The target was a two-component response regulator of unclassified family, possibly a single domain of it.

Target sequence: MPEAKKILMVDDDAEDRMLMQDMFTEIGVPDVACYADSGETALHYLEDLPDDKLPSVILLDLNMPRLNGTQVLKILKQNEKLKDITVIIYSTSVNNIEKEQSLKLGAHSYVIKPSSYNGCIEKAKYFNSLCREGEEKN

Starting minibinder sequence: NLNFSSSSGGRDAFLEAIMRNFRSFAPEDRPKAIDYFFALREAGVDEERRAELRREALELARETRRRQQ

However plausible they look, the structures and binding effects described here were computed, not measured.

## Round 1: Along helix 2

Together, p.Arg30His, p.Pro31Thr and p.Ile34Met gave far lower predicted affinity than the starting design and were discarded. Binder Arg30 had formed a salt bridge with target Glu26, while Pro31 and Ile34 had rested against target Tyr117. Histidine, shorter and mostly uncharged, is a poor stand-in for arginine, but the variant could not be placed reliably, so the cause stayed uncertain.

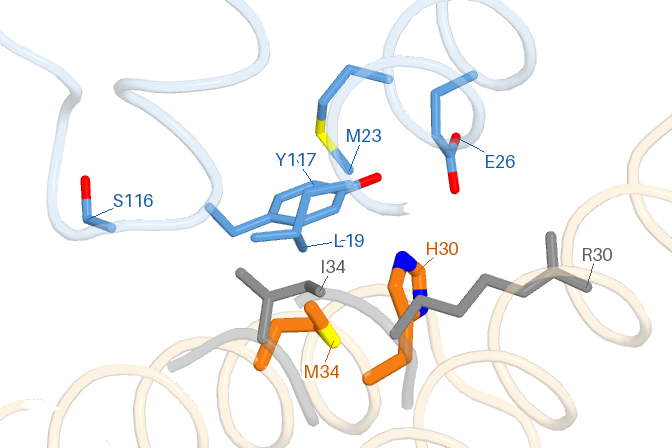
Substitutions p.Ile34Met and p.Arg30His near target Leu19, Glu26 and Tyr117, with old side chains gray, new ones orange and target residues blue. Only one of the repeated predictions is pictured each time, with dashes for its possible hydrogen bonds; the text counts only contacts that most of the models share.

## Round 2: Positions 11, 20 and 34

The combination of p.Arg11Gln, p.Arg20Ile and p.Ile34Trp underperformed badly in silico. The binder lost Arg11's salt bridge to target Glu15 and Arg20's faint contact with target Met18. Its new Trp34 kept target Tyr117 but traded Leu19 for Asp22 and Met23, perhaps because the ring was too bulky to sit where isoleucine had.

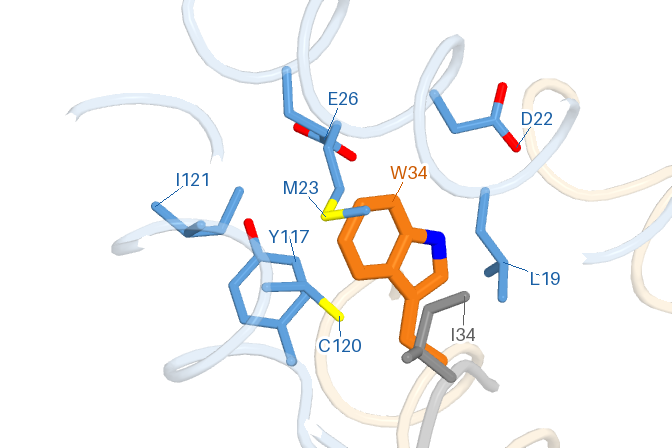
Substitution p.Ile34Trp among target Leu19, Asp22, Met23 and Tyr117.

## Round 3: Two arginines

Pairing p.Arg11Lys with p.Arg41Glu was predicted to destabilize the complex severely. Binder Lys11 formed salt bridges with target Asp13 and Glu15, and Arg23 gained one with target Asp22. However, binder Arg41's bridges to target Glu15 and Asp16 gave way to a negative charge beside Glu15, which probably outweighed those gains.

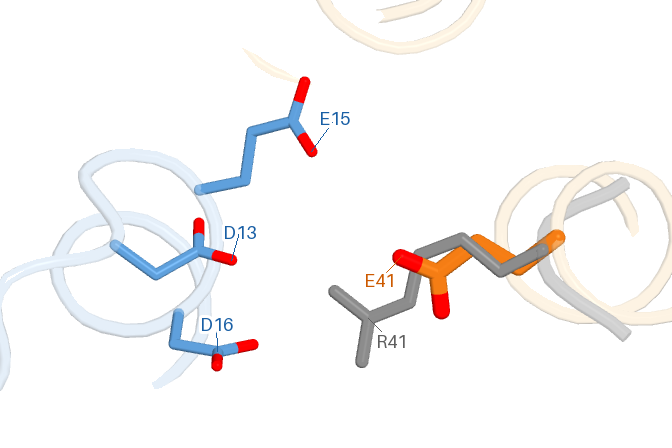
Substitution p.Arg41Glu with target Asp13, Glu15 and Asp16.

## Round 4: The loop and helix 1

Predicted affinity was lower with p.Arg11Lys, p.Glu16Tyr and p.Arg23Ser, so the starting sequence remained the working design. Binder Tyr16 settled against target Met18, but this time Lys11 did not maintain the bridge to target Glu15, and Ser23 lost arginine's light contact with target Asp22 and Thr25. The added packing apparently could not compensate.

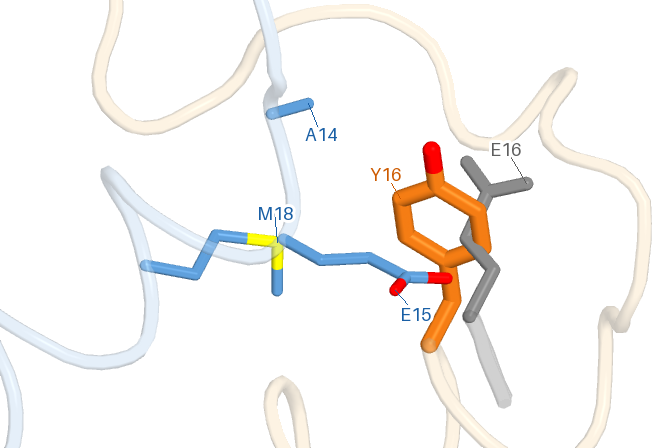
Substitution p.Glu16Tyr beside target Ala14, Glu15 and Met18.

## Round 5: Neighbors in helix 1

With p.Leu15Lys and p.Glu16Ala, the binder outperformed the working design in silico, and both substitutions were kept. The old residues had only grazed target Glu15. Binder Lys15 now formed a salt bridge with it, while Arg11's bridge disappeared. Ala16 still made little contact, but removing a binder acid near that glutamate may have eased repulsion.

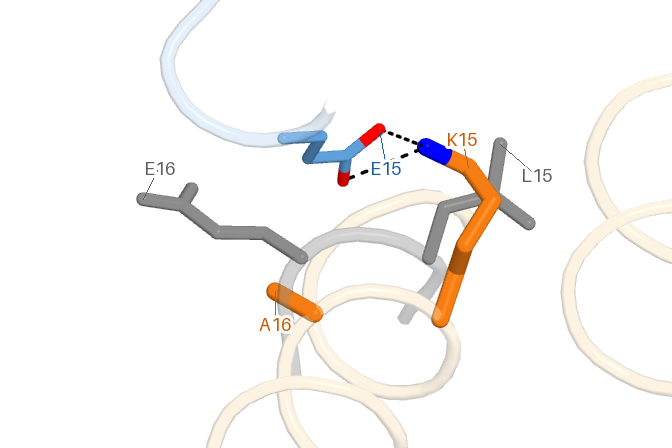
Substitutions p.Leu15Lys and p.Glu16Ala next to target Glu15.

## Round 6: Positions 31 and 37

Introducing p.Pro31Phe and p.Phe37Ile was expected to hurt binding greatly. In the new working design, binder Pro31 lay against target Tyr117, and Phe37 against target Glu15. Both replacements were hydrophobic but differently shaped, which may have spoiled the fit, though no trustworthy arrangement of the complex emerged to confirm this.

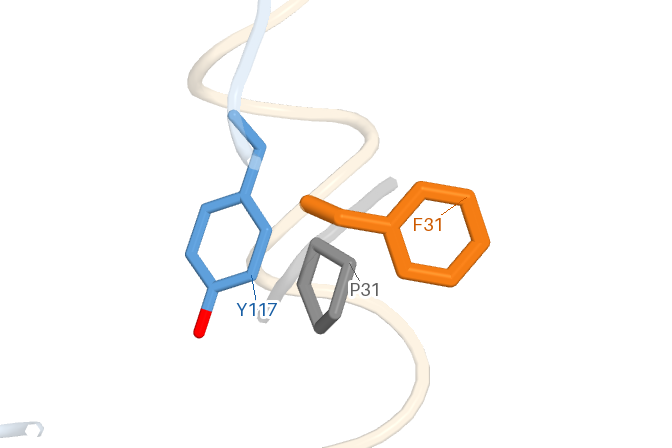
Substitution p.Pro31Phe beside target Tyr117.

## Round 7: Positions 31, 38 and 42

A variant carrying p.Pro31Arg, p.Phe38Trp and p.Glu42Asp had much lower predicted affinity. Binder Phe38 had nestled among target Leu19, Pro114, Ser115, Ser116 and Cys120, whereas Glu42 had no lasting partner. The new contacts could not be determined, so crowding by tryptophan, or the loss of proline against target Tyr117, remained conjecture.

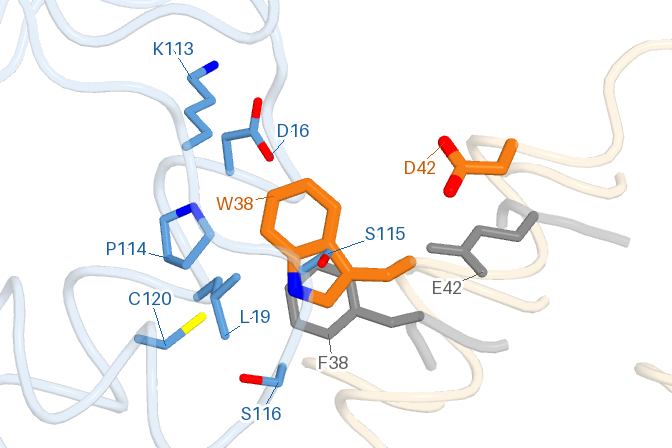
Substitutions p.Phe38Trp and p.Glu42Asp with target Asp16, Leu19, Lys113 to Ser116, and Cys120.

## Round 8: Rearranging charges

The set p.Asp12Glu, p.Lys15Asp and p.Phe37Lys was predicted to destabilize the complex sharply. All three binder positions had bordered target Glu15. Turning its salt-bridge partner, Lys15, into an acid was a likely liability, although the variant's placement was too uncertain to separate the effects.

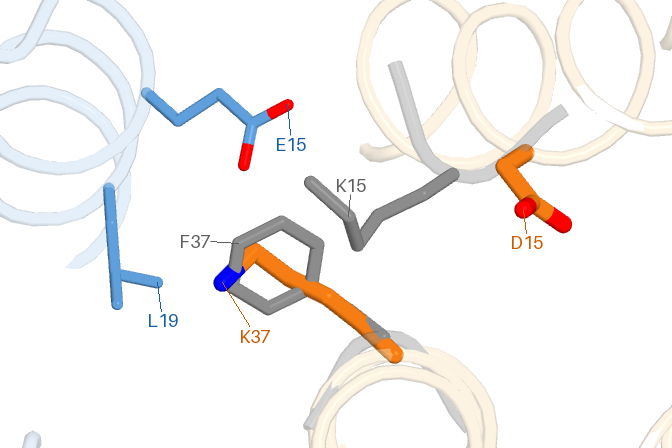
Substitutions p.Phe37Lys and p.Lys15Asp near target Glu15 and Leu19.

## Round 9: Across three helices

Predicted affinity was higher with p.Ala16Gln, p.Phe37Tyr and p.Ala57Val, and all three entered the working design. Binder Gln16 and Tyr37 each hydrogen-bonded to target Glu15, with tyrosine preserving the ring's packing. These neutral donors plausibly suited the carboxylate well enough to offset its lost salt bridge with binder Arg41. Val57, in helix 3, made no persistent contact with the target.

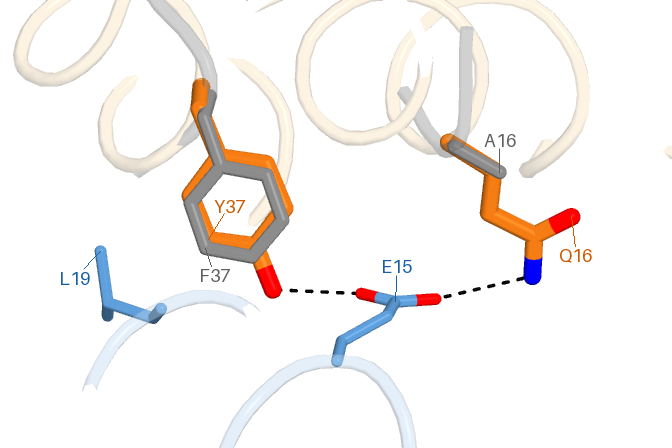
Substitutions p.Phe37Tyr and p.Ala16Gln near target Glu15 and Leu19.

## Round 10: Three leucines

Against the updated working design, p.Asn21Leu, p.Ile34Leu and p.Arg65Leu underperformed heavily in silico. Binder Leu34 retained target Leu19 and Tyr117 and added Met23, while positions 21 and 65 stayed off the interface. Binder Gln16 lost its hydrogen bond to target Glu15, but the contacts hardly explained so large a drop.

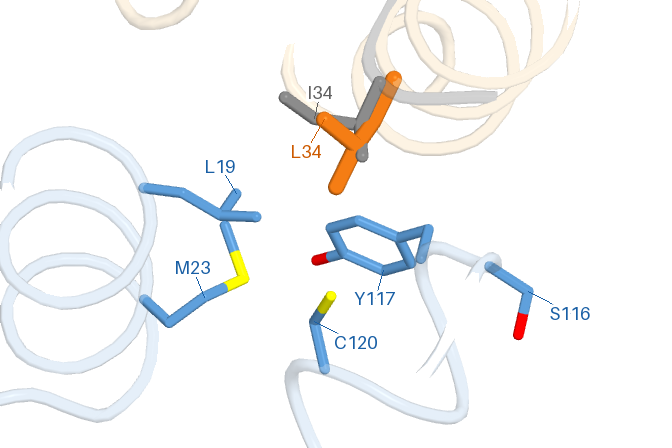
Substitution p.Ile34Leu among target Leu19, Met23 and Tyr117.

## Round 11: The rings of helix 2

Combining p.Pro31Ile, p.Tyr37Arg and p.Phe38Ser was expected to hurt binding severely. No dependable binding geometry was found. The old binder residues had all packed against the target, and serine seemed much too small to fill Phe38's place by target Leu19 and Cys120.

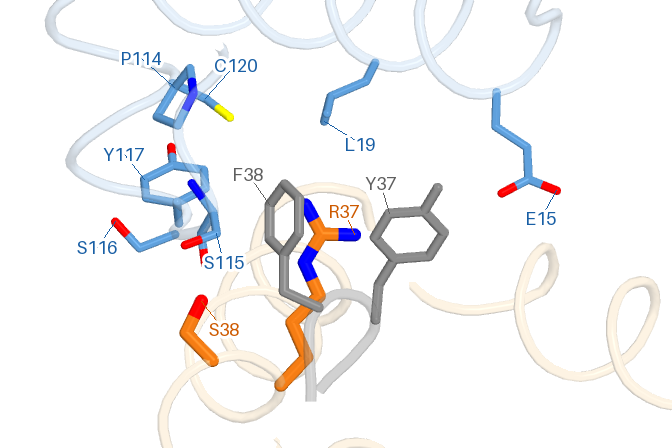
Substitutions p.Phe38Ser and p.Tyr37Arg, overlaid on the working design's pose, near target Glu15, Leu19 and Cys120.

## Round 12: Positions 19 and 23

The pair p.Met19Ala and p.Arg23Gln lowered predicted affinity. Binder Met19 had covered target Met18 and Leu19, whereas alanine only skimmed the surface. Meanwhile, binder Arg23's salt bridge to target Asp22, present in the working design, became a hydrogen bond from glutamine. Reduced packing and weaker charge attraction may both have contributed.

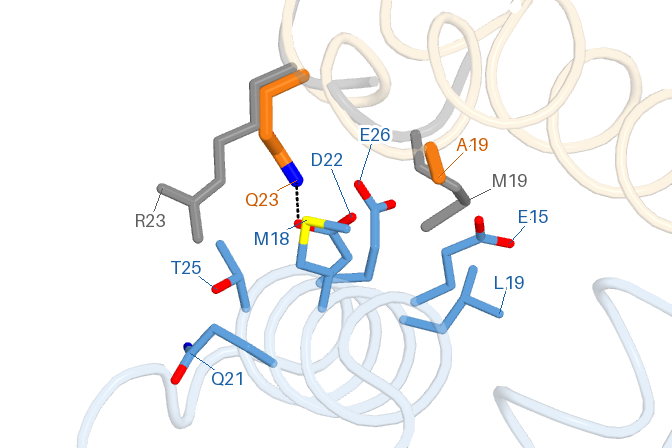
Substitutions p.Met19Ala and p.Arg23Gln with target Met18, Leu19 and Asp22.

## Round 13: Helices 1 and 3

Predicted affinity was essentially unchanged by p.Met19Ala, p.Arg50Val and p.Thr64Ser, and none was kept. Alanine again gave up methionine's packing, but binder Arg20 now leaned on target Met18, possibly compensating. Neither helix 3 position engaged the target.

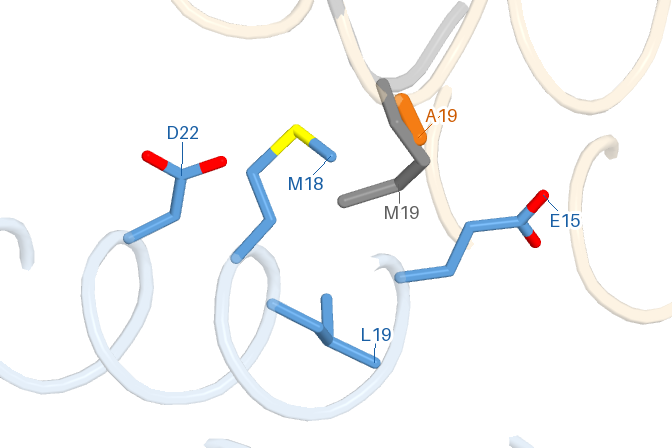
Substitution p.Met19Ala near target Met18, Leu19 and Asp22.

## Round 14: Positions 23, 34 and 64

A binder with p.Arg23Gln, p.Ile34Leu and p.Thr64Ser roughly matched the working design in silico and did not replace it. Its Gln23 hydrogen-bonded to target Asp22, Leu34 added target Met23, and Gln16 gained packing on target Glu15. Both substitutions from round 12 had now been tolerated in other company, suggesting that their cost depended on context.

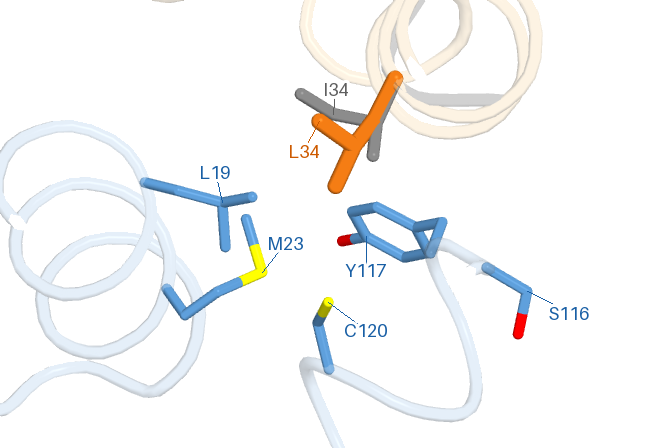
Substitution p.Ile34Leu with target Leu19, Met23, Tyr117 and Cys120.

## Round 15: An acid and a hydroxyl

Together, p.Gln16Asp and p.Phe38Tyr were predicted to destabilize the complex strongly. Binder Tyr38 preserved the ring's contacts and added a hydrogen bond to the backbone of target Pro114. The aspartate was the likelier culprit, since it replaced a hydrogen bond to target Glu15 with a like charge. Binder Met19 also slipped off target Met18.

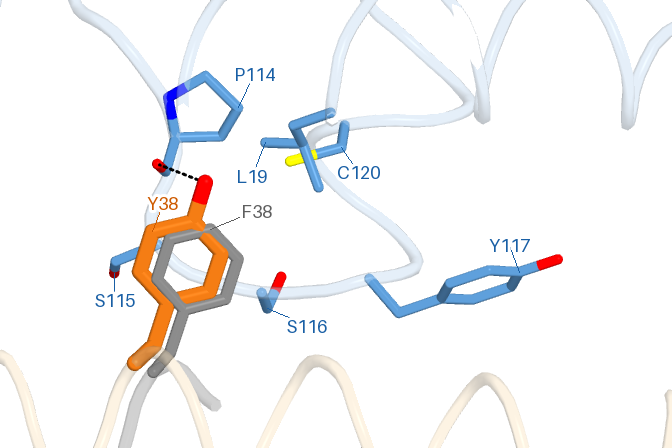
Substitution p.Phe38Tyr among target Leu19, Pro114, Ser115, Ser116 and Cys120.

## Round 16: Methionine and isoleucine

The exchange of p.Met19Ile and p.Ile34Met was expected neither to help nor to hurt appreciably, and was not adopted. Binder Ile19 held target Met18 but lost Leu19, while Met34 added target Met23 to the existing packing. Binder Phe22 also reached target Tyr117, and Arg41 bridged to target Asp13. Gains and losses seemed to balance.

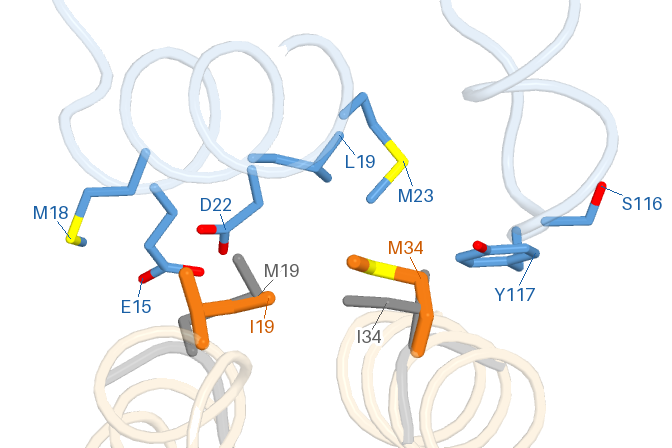
Substitutions p.Ile34Met and p.Met19Ile near target Met18, Leu19, Met23 and Tyr117.

## Round 17: Positions 34 and 64

With p.Ile34Leu and p.Thr64Ser, predicted affinity stayed about level, and the working design stood. Binder Leu34 again touched target Leu19, Met23 and Tyr117, while Ser64 stayed clear of the interface. This suggested that round 10's drop involved p.Asn21Leu or p.Arg65Leu, rather than Leu34 alone.

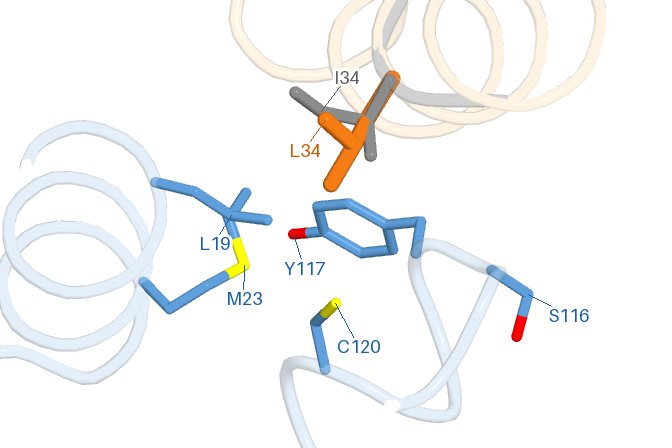
Substitution p.Ile34Leu beside target Leu19, Met23, Ser116 and Tyr117.

## What the predictions favored

The best design came from round 9 and outperformed the start in silico. Its net substitutions were p.Leu15Lys, p.Glu16Gln, p.Phe37Tyr and p.Ala57Val.

Final sequence: NLNFSSSSGGRDAFKQAIMRNFRSFAPEDRPKAIDYYFALREAGVDEERRAELRREVLELARETRRRQQ

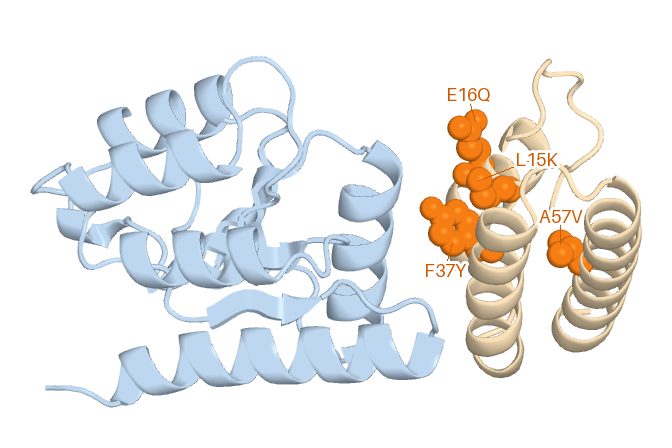
The final complex, with the target pale blue, the binder pale orange and side chains that differ from the start as orange spheres.

The predictions favored positive charges and hydrogen-bond donors facing the target's acidic helix. Binder Lys15, Gln16 and Tyr37 surrounded target Glu15, while binder Arg41, Arg23 and Arg30 paired with target Asp16, Asp22 and Glu26, respectively.

They also favored well-fitted hydrophobic packing: binder Met19 on target Met18 and Leu19, Phe22 on target Met23, and the Phe38 ring by target Leu19 and Cys120. Target Tyr117 supported binder Pro31 and Ile34, and its backbone hydrogen-bonded to binder Asp35. Medium-sized leucine or methionine could also serve at binder position 34, and position 19 showed some latitude.

The clearest thing to avoid was an acid at binder position 15, 16 or 41. Variants that replaced Pro31 or Phe38, or put tryptophan at position 34, also had much lower predicted affinity, although none of these substitutions was tested alone.